Researcher: What surface does this nanobody cover on the FkbM family methyltransferase from Tannerella serpentiformis?

The target sequence is MVFEKSEEVDVRTIDSWAAENKVTRIDAMWLDMQGSECATLQASPVIMKTVQVLYTEVNFEETYEGCILYDEYKEWLYSLGFKLVKSEFRWKEQGNALFVRQ

The starting binder is EVQLVESGGGLVQPGGSLRLSCTASGMIDNISSMGWYRQAPGNQRELAATITRRGLEIYADSVKGRFTISRDKNTVYLQMNSLKPEDTAVYYCHLRRSYYGYYDEDYWGQGTQVTVSS

Modeller: Mainly a helix carrying the target's acidic Asp71, Glu72 and Glu75, along with Lys74 and Tyr78, plus a nearby patch around Phe89. Numbering is sequential along each chain, with no antibody scheme. Every structure and binding verdict here comes from computation rather than experiment.

Researcher: The first round makes L56Y, R96H and R97E. Binder Leu56 rests on target Glu72, Arg96 forms a salt bridge with Glu75 and touches Tyr78, and Arg97 has no lasting contact. What happens?

Modeller: The modelled interaction gets stronger, making this the running best. Tyr56 touches target Ile68 and Glu72, His96 hydrogen-bonds to Glu75 and lies against it and Tyr78, and Glu97 stays free. Compact histidine may fit the helix better than arginine, though no replacement is isolated.

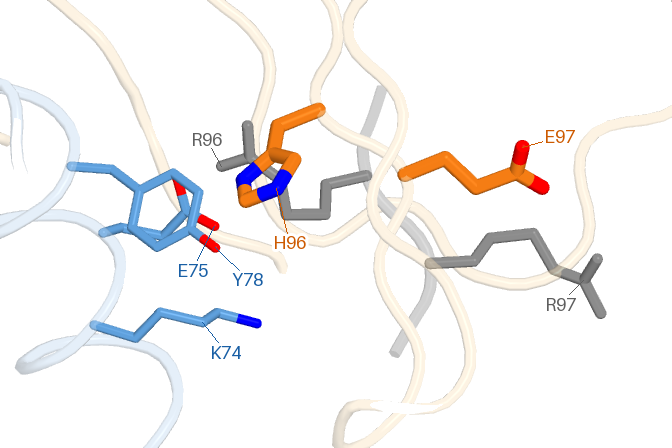
Binder replacements R96H and R97E, with old side chains gray, new ones orange, and target Lys74, Glu75 and Tyr78 blue. The close-ups each come from a single predicted structure, whose polar contacts are dashed; the text counts only contacts that most of the models share.

Researcher: What about S32N with Y56R? Binder Ser32 now hydrogen-bonds to target Lys74 and Glu75, while Tyr56 covers Ile68 and Glu72.

Modeller: That variant is predicted to bind far worse and is dropped. No reliable pose emerges, so contacts cannot explain why.

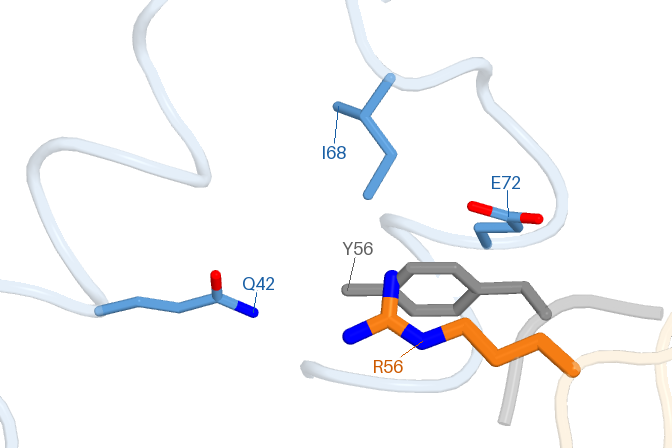
Y56R with target Gln42, Ile68 and Glu72.

Researcher: And S32Y with Y56R, starting from those same contacts?

Modeller: It is far inferior by the score, again without a dependable pose. Both rounds share Y56R, but losing the small serine could matter as much.

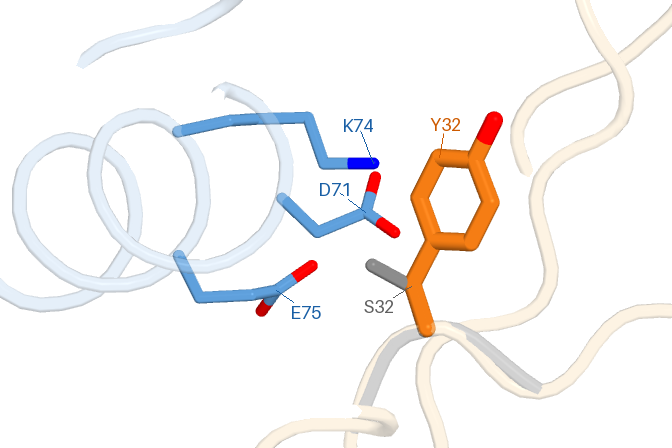
S32Y laid onto the earlier pose, with target Asp71, Lys74 and Glu75.

Researcher: Next come Y56Q and Y100D. Binder Tyr56 sits on target Ile68 and Glu72, and Tyr100 against Phe60, Tyr70 and Phe89.

Modeller: The modelled interaction gets much weaker, and the running best stands. The binder's placement is uncertain, though removing two aromatic rings plausibly costs packing.

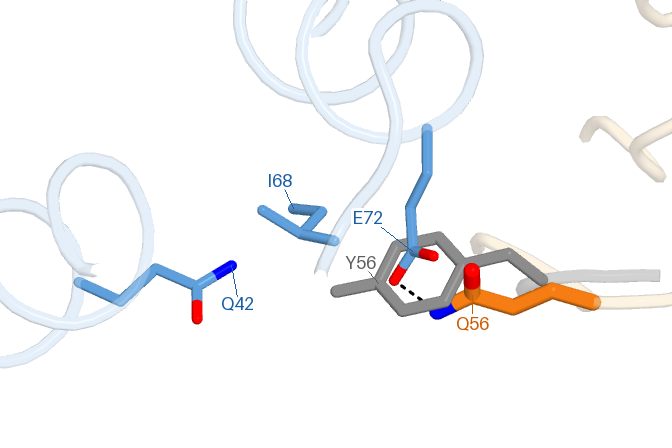
Y56Q with target Gln42, Ile68 and Glu72.

Researcher: How do Y100T and G101D fare? Binder Tyr100 meets that aromatic cluster, and Gly101 only grazes target Leu84.

Modeller: They are superior by the score, and both carry forward. Thr100 touches target Phe89, with backbone hydrogen bonds to Tyr70 and Lys74. Asp101 hydrogen-bonds to Ser87 and rests against it and Phe89, while binder Ser32 loses its Lys74 bond. The new contacts may outweigh the missing ring.

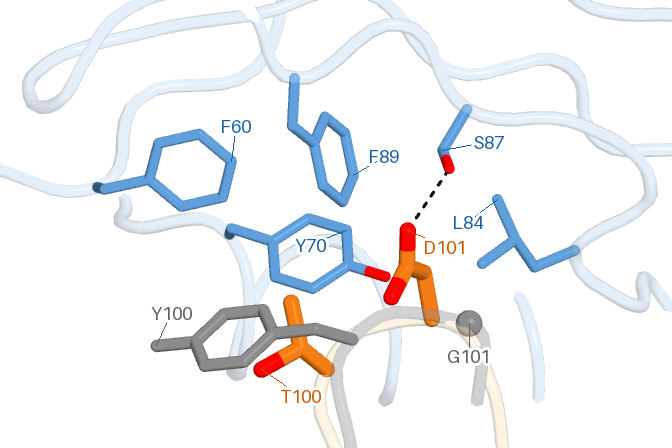
Y100T and G101D with target Phe60, Tyr70, Leu84, Ser87 and Phe89.

Researcher: Consider S32R, T52Q and Y56W. Binder Ser32 bonds to target Glu75, Thr52 bonds to Glu72 and touches both glutamates, and Tyr56 covers Ile68 and Glu72.

Modeller: Predicted binding is far worse, so none is kept. There is no trustworthy pose, but all three side chains grow, which might crowd the helix.

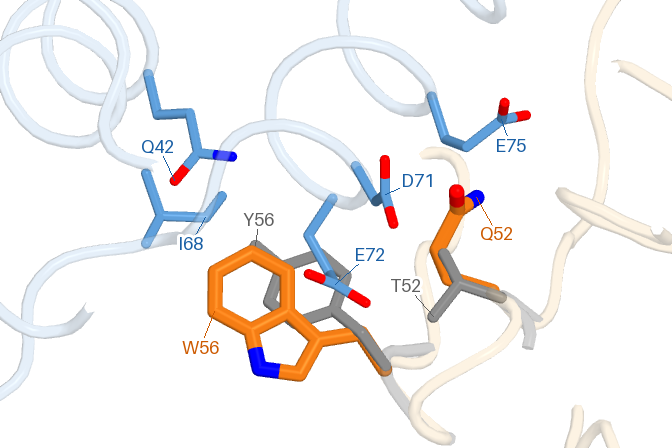
Y56W and T52Q laid onto the earlier pose, with target Ile68, Glu72 and Glu75.

Researcher: What of R54Q and D104L? Binder Arg54 touches target Leu69 and pairs with Glu72, while Asp104 lies against Tyr78 and hydrogen-bonds to it.

Modeller: By the score, the pair is far inferior, and its pose is unresolved. Glutamine lacks the positive charge and leucine's side chain cannot hydrogen-bond, so either could be responsible.

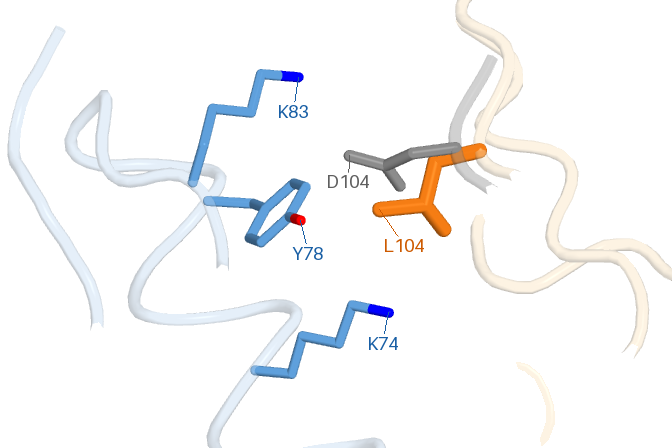
D104L laid onto the earlier pose, with target Lys74, Tyr78 and Lys83.

Researcher: Then N30S and T100Y. Binder Asn30 has no regular partner, and Thr100 touches target Phe89 while its backbone bonds to Tyr70 and Lys74.

Modeller: This design is predicted to bind better and becomes the running best. Tyr100 keeps those contacts and adds target Phe60, while Ser30 stays free. Aromatic packing is the likely gain, although an indirect effect of N30S remains possible.

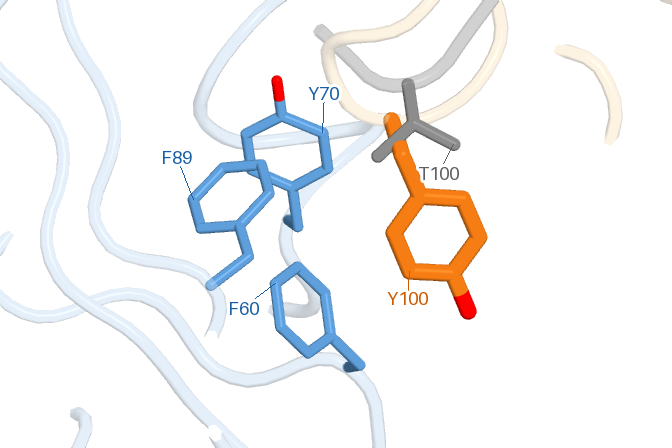
T100Y with target Phe60, Tyr70 and Phe89.

Researcher: Another round combines S32W, T52E and R53E. Binder Ser32 bonds to target Glu75, Thr52 bonds to Glu72, and Arg53 forms a salt bridge with Asp71.

Modeller: The modelled interaction becomes far weaker, with no credible pose, and the variant is discarded. Two new acids facing an acidic helix probably repel it, and tryptophan may be too bulky.

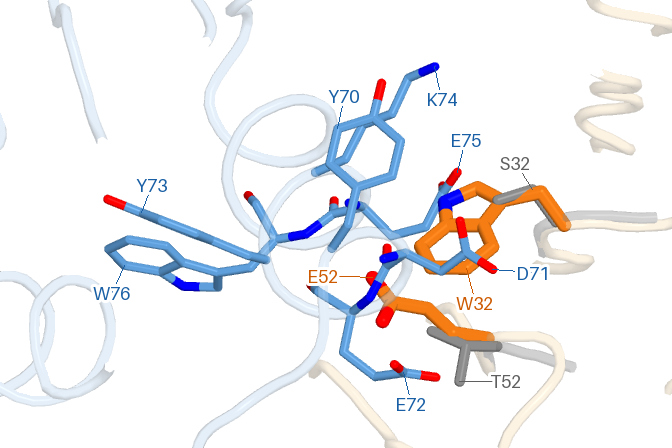
T52E and S32W laid onto the earlier pose, with target Asp71, Glu72, Lys74 and Glu75.

Researcher: What follows from D104G and D106E? Binder Asp104 bonds to target Tyr78, and Asp106 has a salt bridge with Lys83.

Modeller: The result is far inferior to the running best by the score. Gly104 holds no lasting contact and Glu106 only brushes Lys83. Binder Tyr103 now touches Tyr78 and Lys83, but apparently cannot make up for the lost polar links.

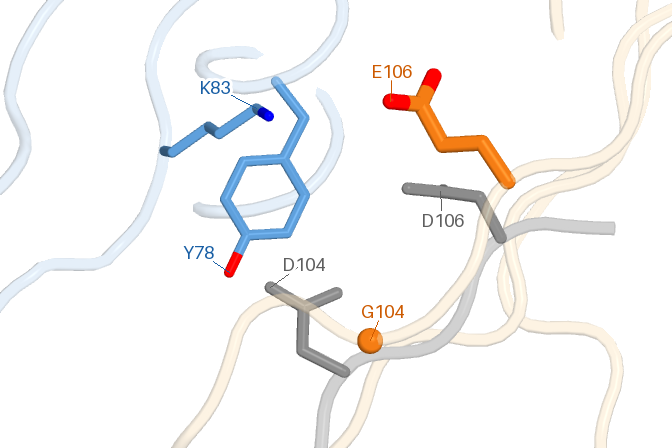
D104G and D106E with target Tyr78 and Lys83.

Researcher: And H96R with D101G? Binder His96 bonds to target Glu75 and touches Tyr78, while Asp101 bonds to Ser87 and touches Phe89.

Modeller: The variant is predicted to bind much worse. Arg96 forms a salt bridge with Glu75, and the Gly101 backbone bonds to Ser87. The pose shifts, and binder Ser32 and Thr52 lose their hydrogen bonds to the helix. Salt bridges gained here and elsewhere seem not to compensate, so His96 and Asp101 stay.

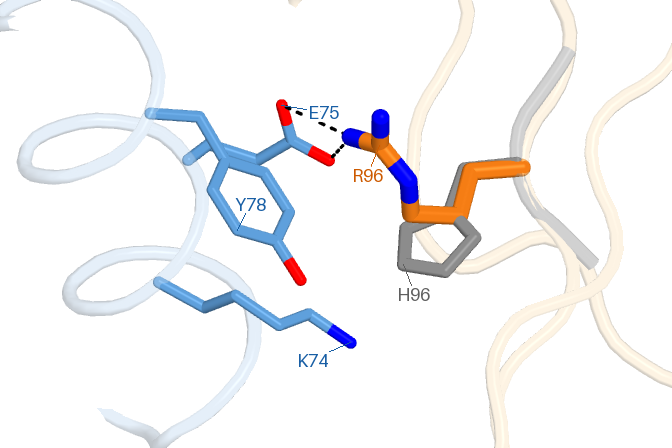
H96R, with the old binder laid onto the new pose, and target Lys74, Glu75 and Tyr78.

Researcher: Take S98G and D104E. Binder Ser98 hydrogen-bonds to target Lys74, and Asp104 to Tyr78.

Modeller: The modelled interaction gets weaker, and neither is kept. Glu104 retains the Tyr78 bond and adds a salt bridge with Lys74, but Gly98 loses contact. The missing serine bond or a floppier loop may be the cost.

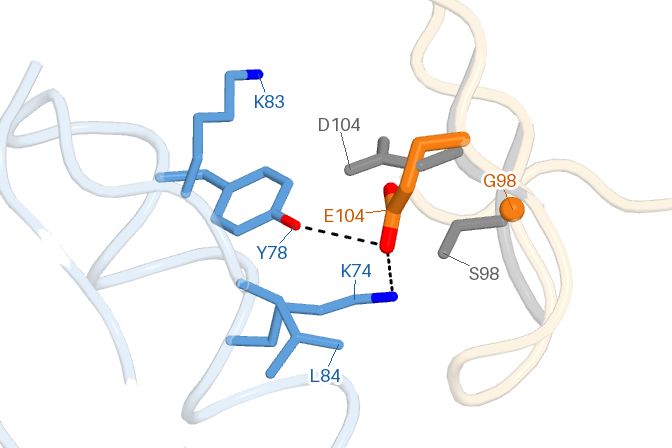
D104E and S98G with target Lys74, Tyr78, Lys83 and Leu84.

Researcher: How about R54V and D101N? Binder Arg54 now pairs with both target Asp71 and Glu72 and touches Leu69, while Asp101 engages Ser87 and Phe89.

Modeller: That is inferior by the score, leaving the running best unchanged. Val54 only touches Glu72, whereas Asn101 still bonds to Ser87 and meets Phe89. The lost salt bridges therefore look the likelier cause.

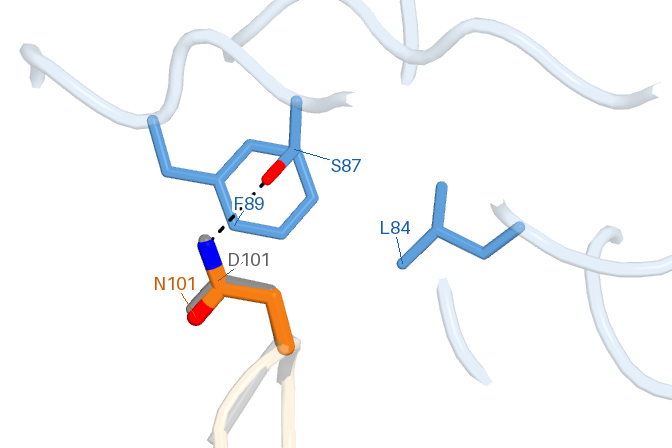
D101N with target Leu84, Ser87 and Phe89.

Researcher: Now Y56L, H96R and E97Q. Binder Tyr56 currently bonds to target Gln42 and rests on Glu72, His96 engages Glu75 and Tyr78, and Glu97 has no stable partner.

Modeller: Much worse binding is predicted, so these are set aside. Leu56 keeps only Glu72, Gln97 stays free, and Arg96 pairs with Glu75 while touching Tyr78. Binder Ser32 and Thr52 again lose their hydrogen bonds, suggesting that the long arginine disturbs their fit.

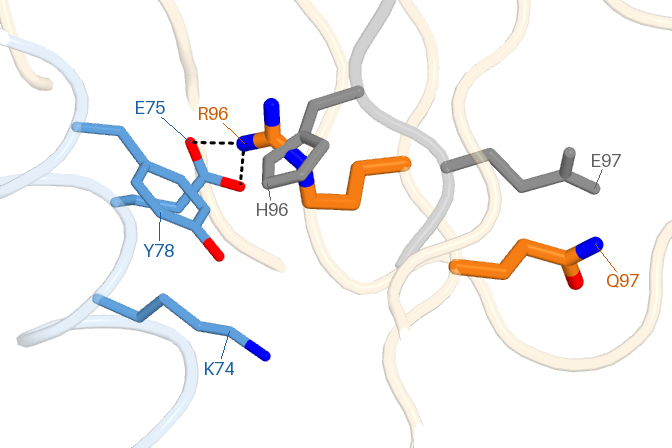
H96R and E97Q with target Lys74, Glu75 and Tyr78.

Researcher: What do S32D and H96R do? Binder Ser32 and His96 both hydrogen-bond to target Glu75.

Modeller: They make the modelled interaction far weaker and are not kept. No pose is reliable, though aspartate near Glu75 could add repulsion to any trouble from arginine.

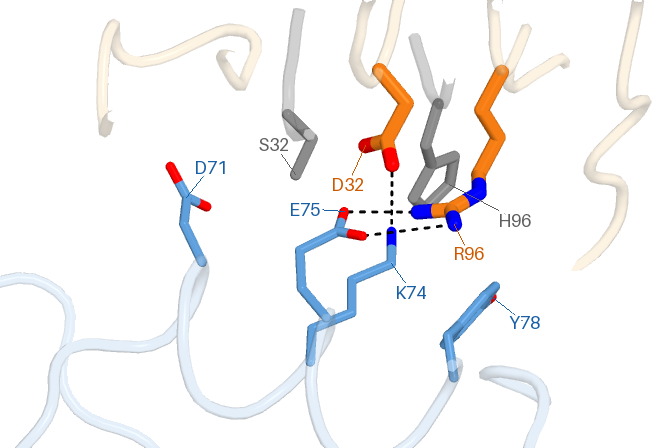
H96R and S32D with target Asp71, Lys74, Glu75 and Tyr78.

Researcher: And S32E with R54S? Binder Ser32 bonds to target Glu75, and Arg54 pairs with Asp71 and Glu72.

Modeller: This variant is far inferior by the score. Glu32 presses against the like charges of Asp71 and Glu75, Ser54 offers only a hydrogen bond to Glu72, and binder Thr52 loses its hold on Glu72. A poorer charge match is the probable reason.

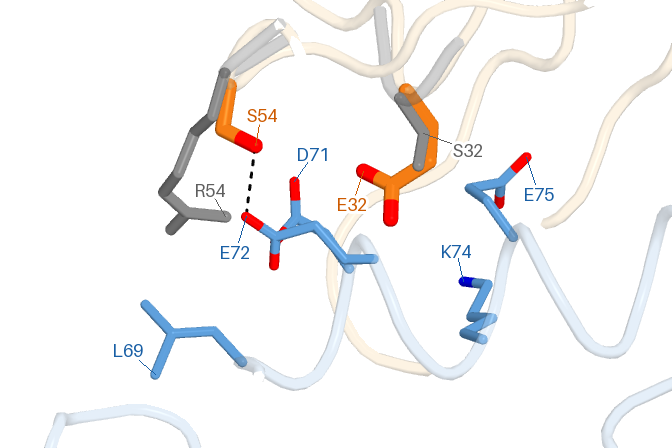
R54S and S32E with target Leu69, Asp71, Glu72 and Glu75.

Researcher: Which design is best overall?

Modeller: The one from round eight, carrying N30S, L56Y, R96H, R97E and G101D. It is predicted to bind far better than the start, with moderate confidence in the modelled interface.

Its sequence is EVQLVESGGGLVQPGGSLRLSCTASGMIDSISSMGWYRQAPGNQRELAATITRRGYEIYADSVKGRFTISRDKNTVYLQMNSLKPEDTAVYYCHLHESYYDYYDEDYWGQGTQVTVSS

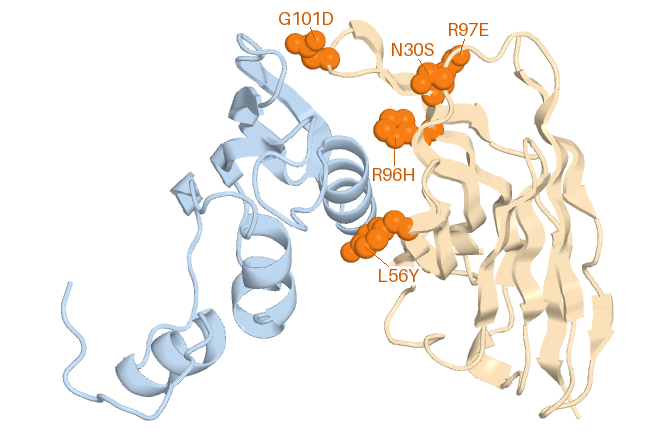
The whole final complex, with the target pale blue, the binder pale orange and side chains that differ from the start as orange spheres.

Researcher: So what does this target want from a binder?

Modeller: Replacements always come in groups, so preferences at single positions are inferences. The predictions favor positive binder residues, Arg53 and Arg54, opposite target Asp71 and Glu72, but compact hydrogen-bonding ones around Glu75: Ser32, Ser33, Thr52 and His96. They favor aromatic binder Tyr56 over Glu72, and Tyr100 against Phe60 and Phe89. Short polar side chains complete the interface, with binder Ser98, Asp101, Asp104 and Asp106 meeting target Lys74, Ser87, Tyr78 and Lys83 respectively.

They disfavor larger or acidic residues at binder positions 32 and 52, loss of positive charge at 53 or 54, and removal of the polar side chains at 98 or 104. They also lean against arginine at 96, whose salt bridge appears to come at the expense of neighboring hydrogen bonds.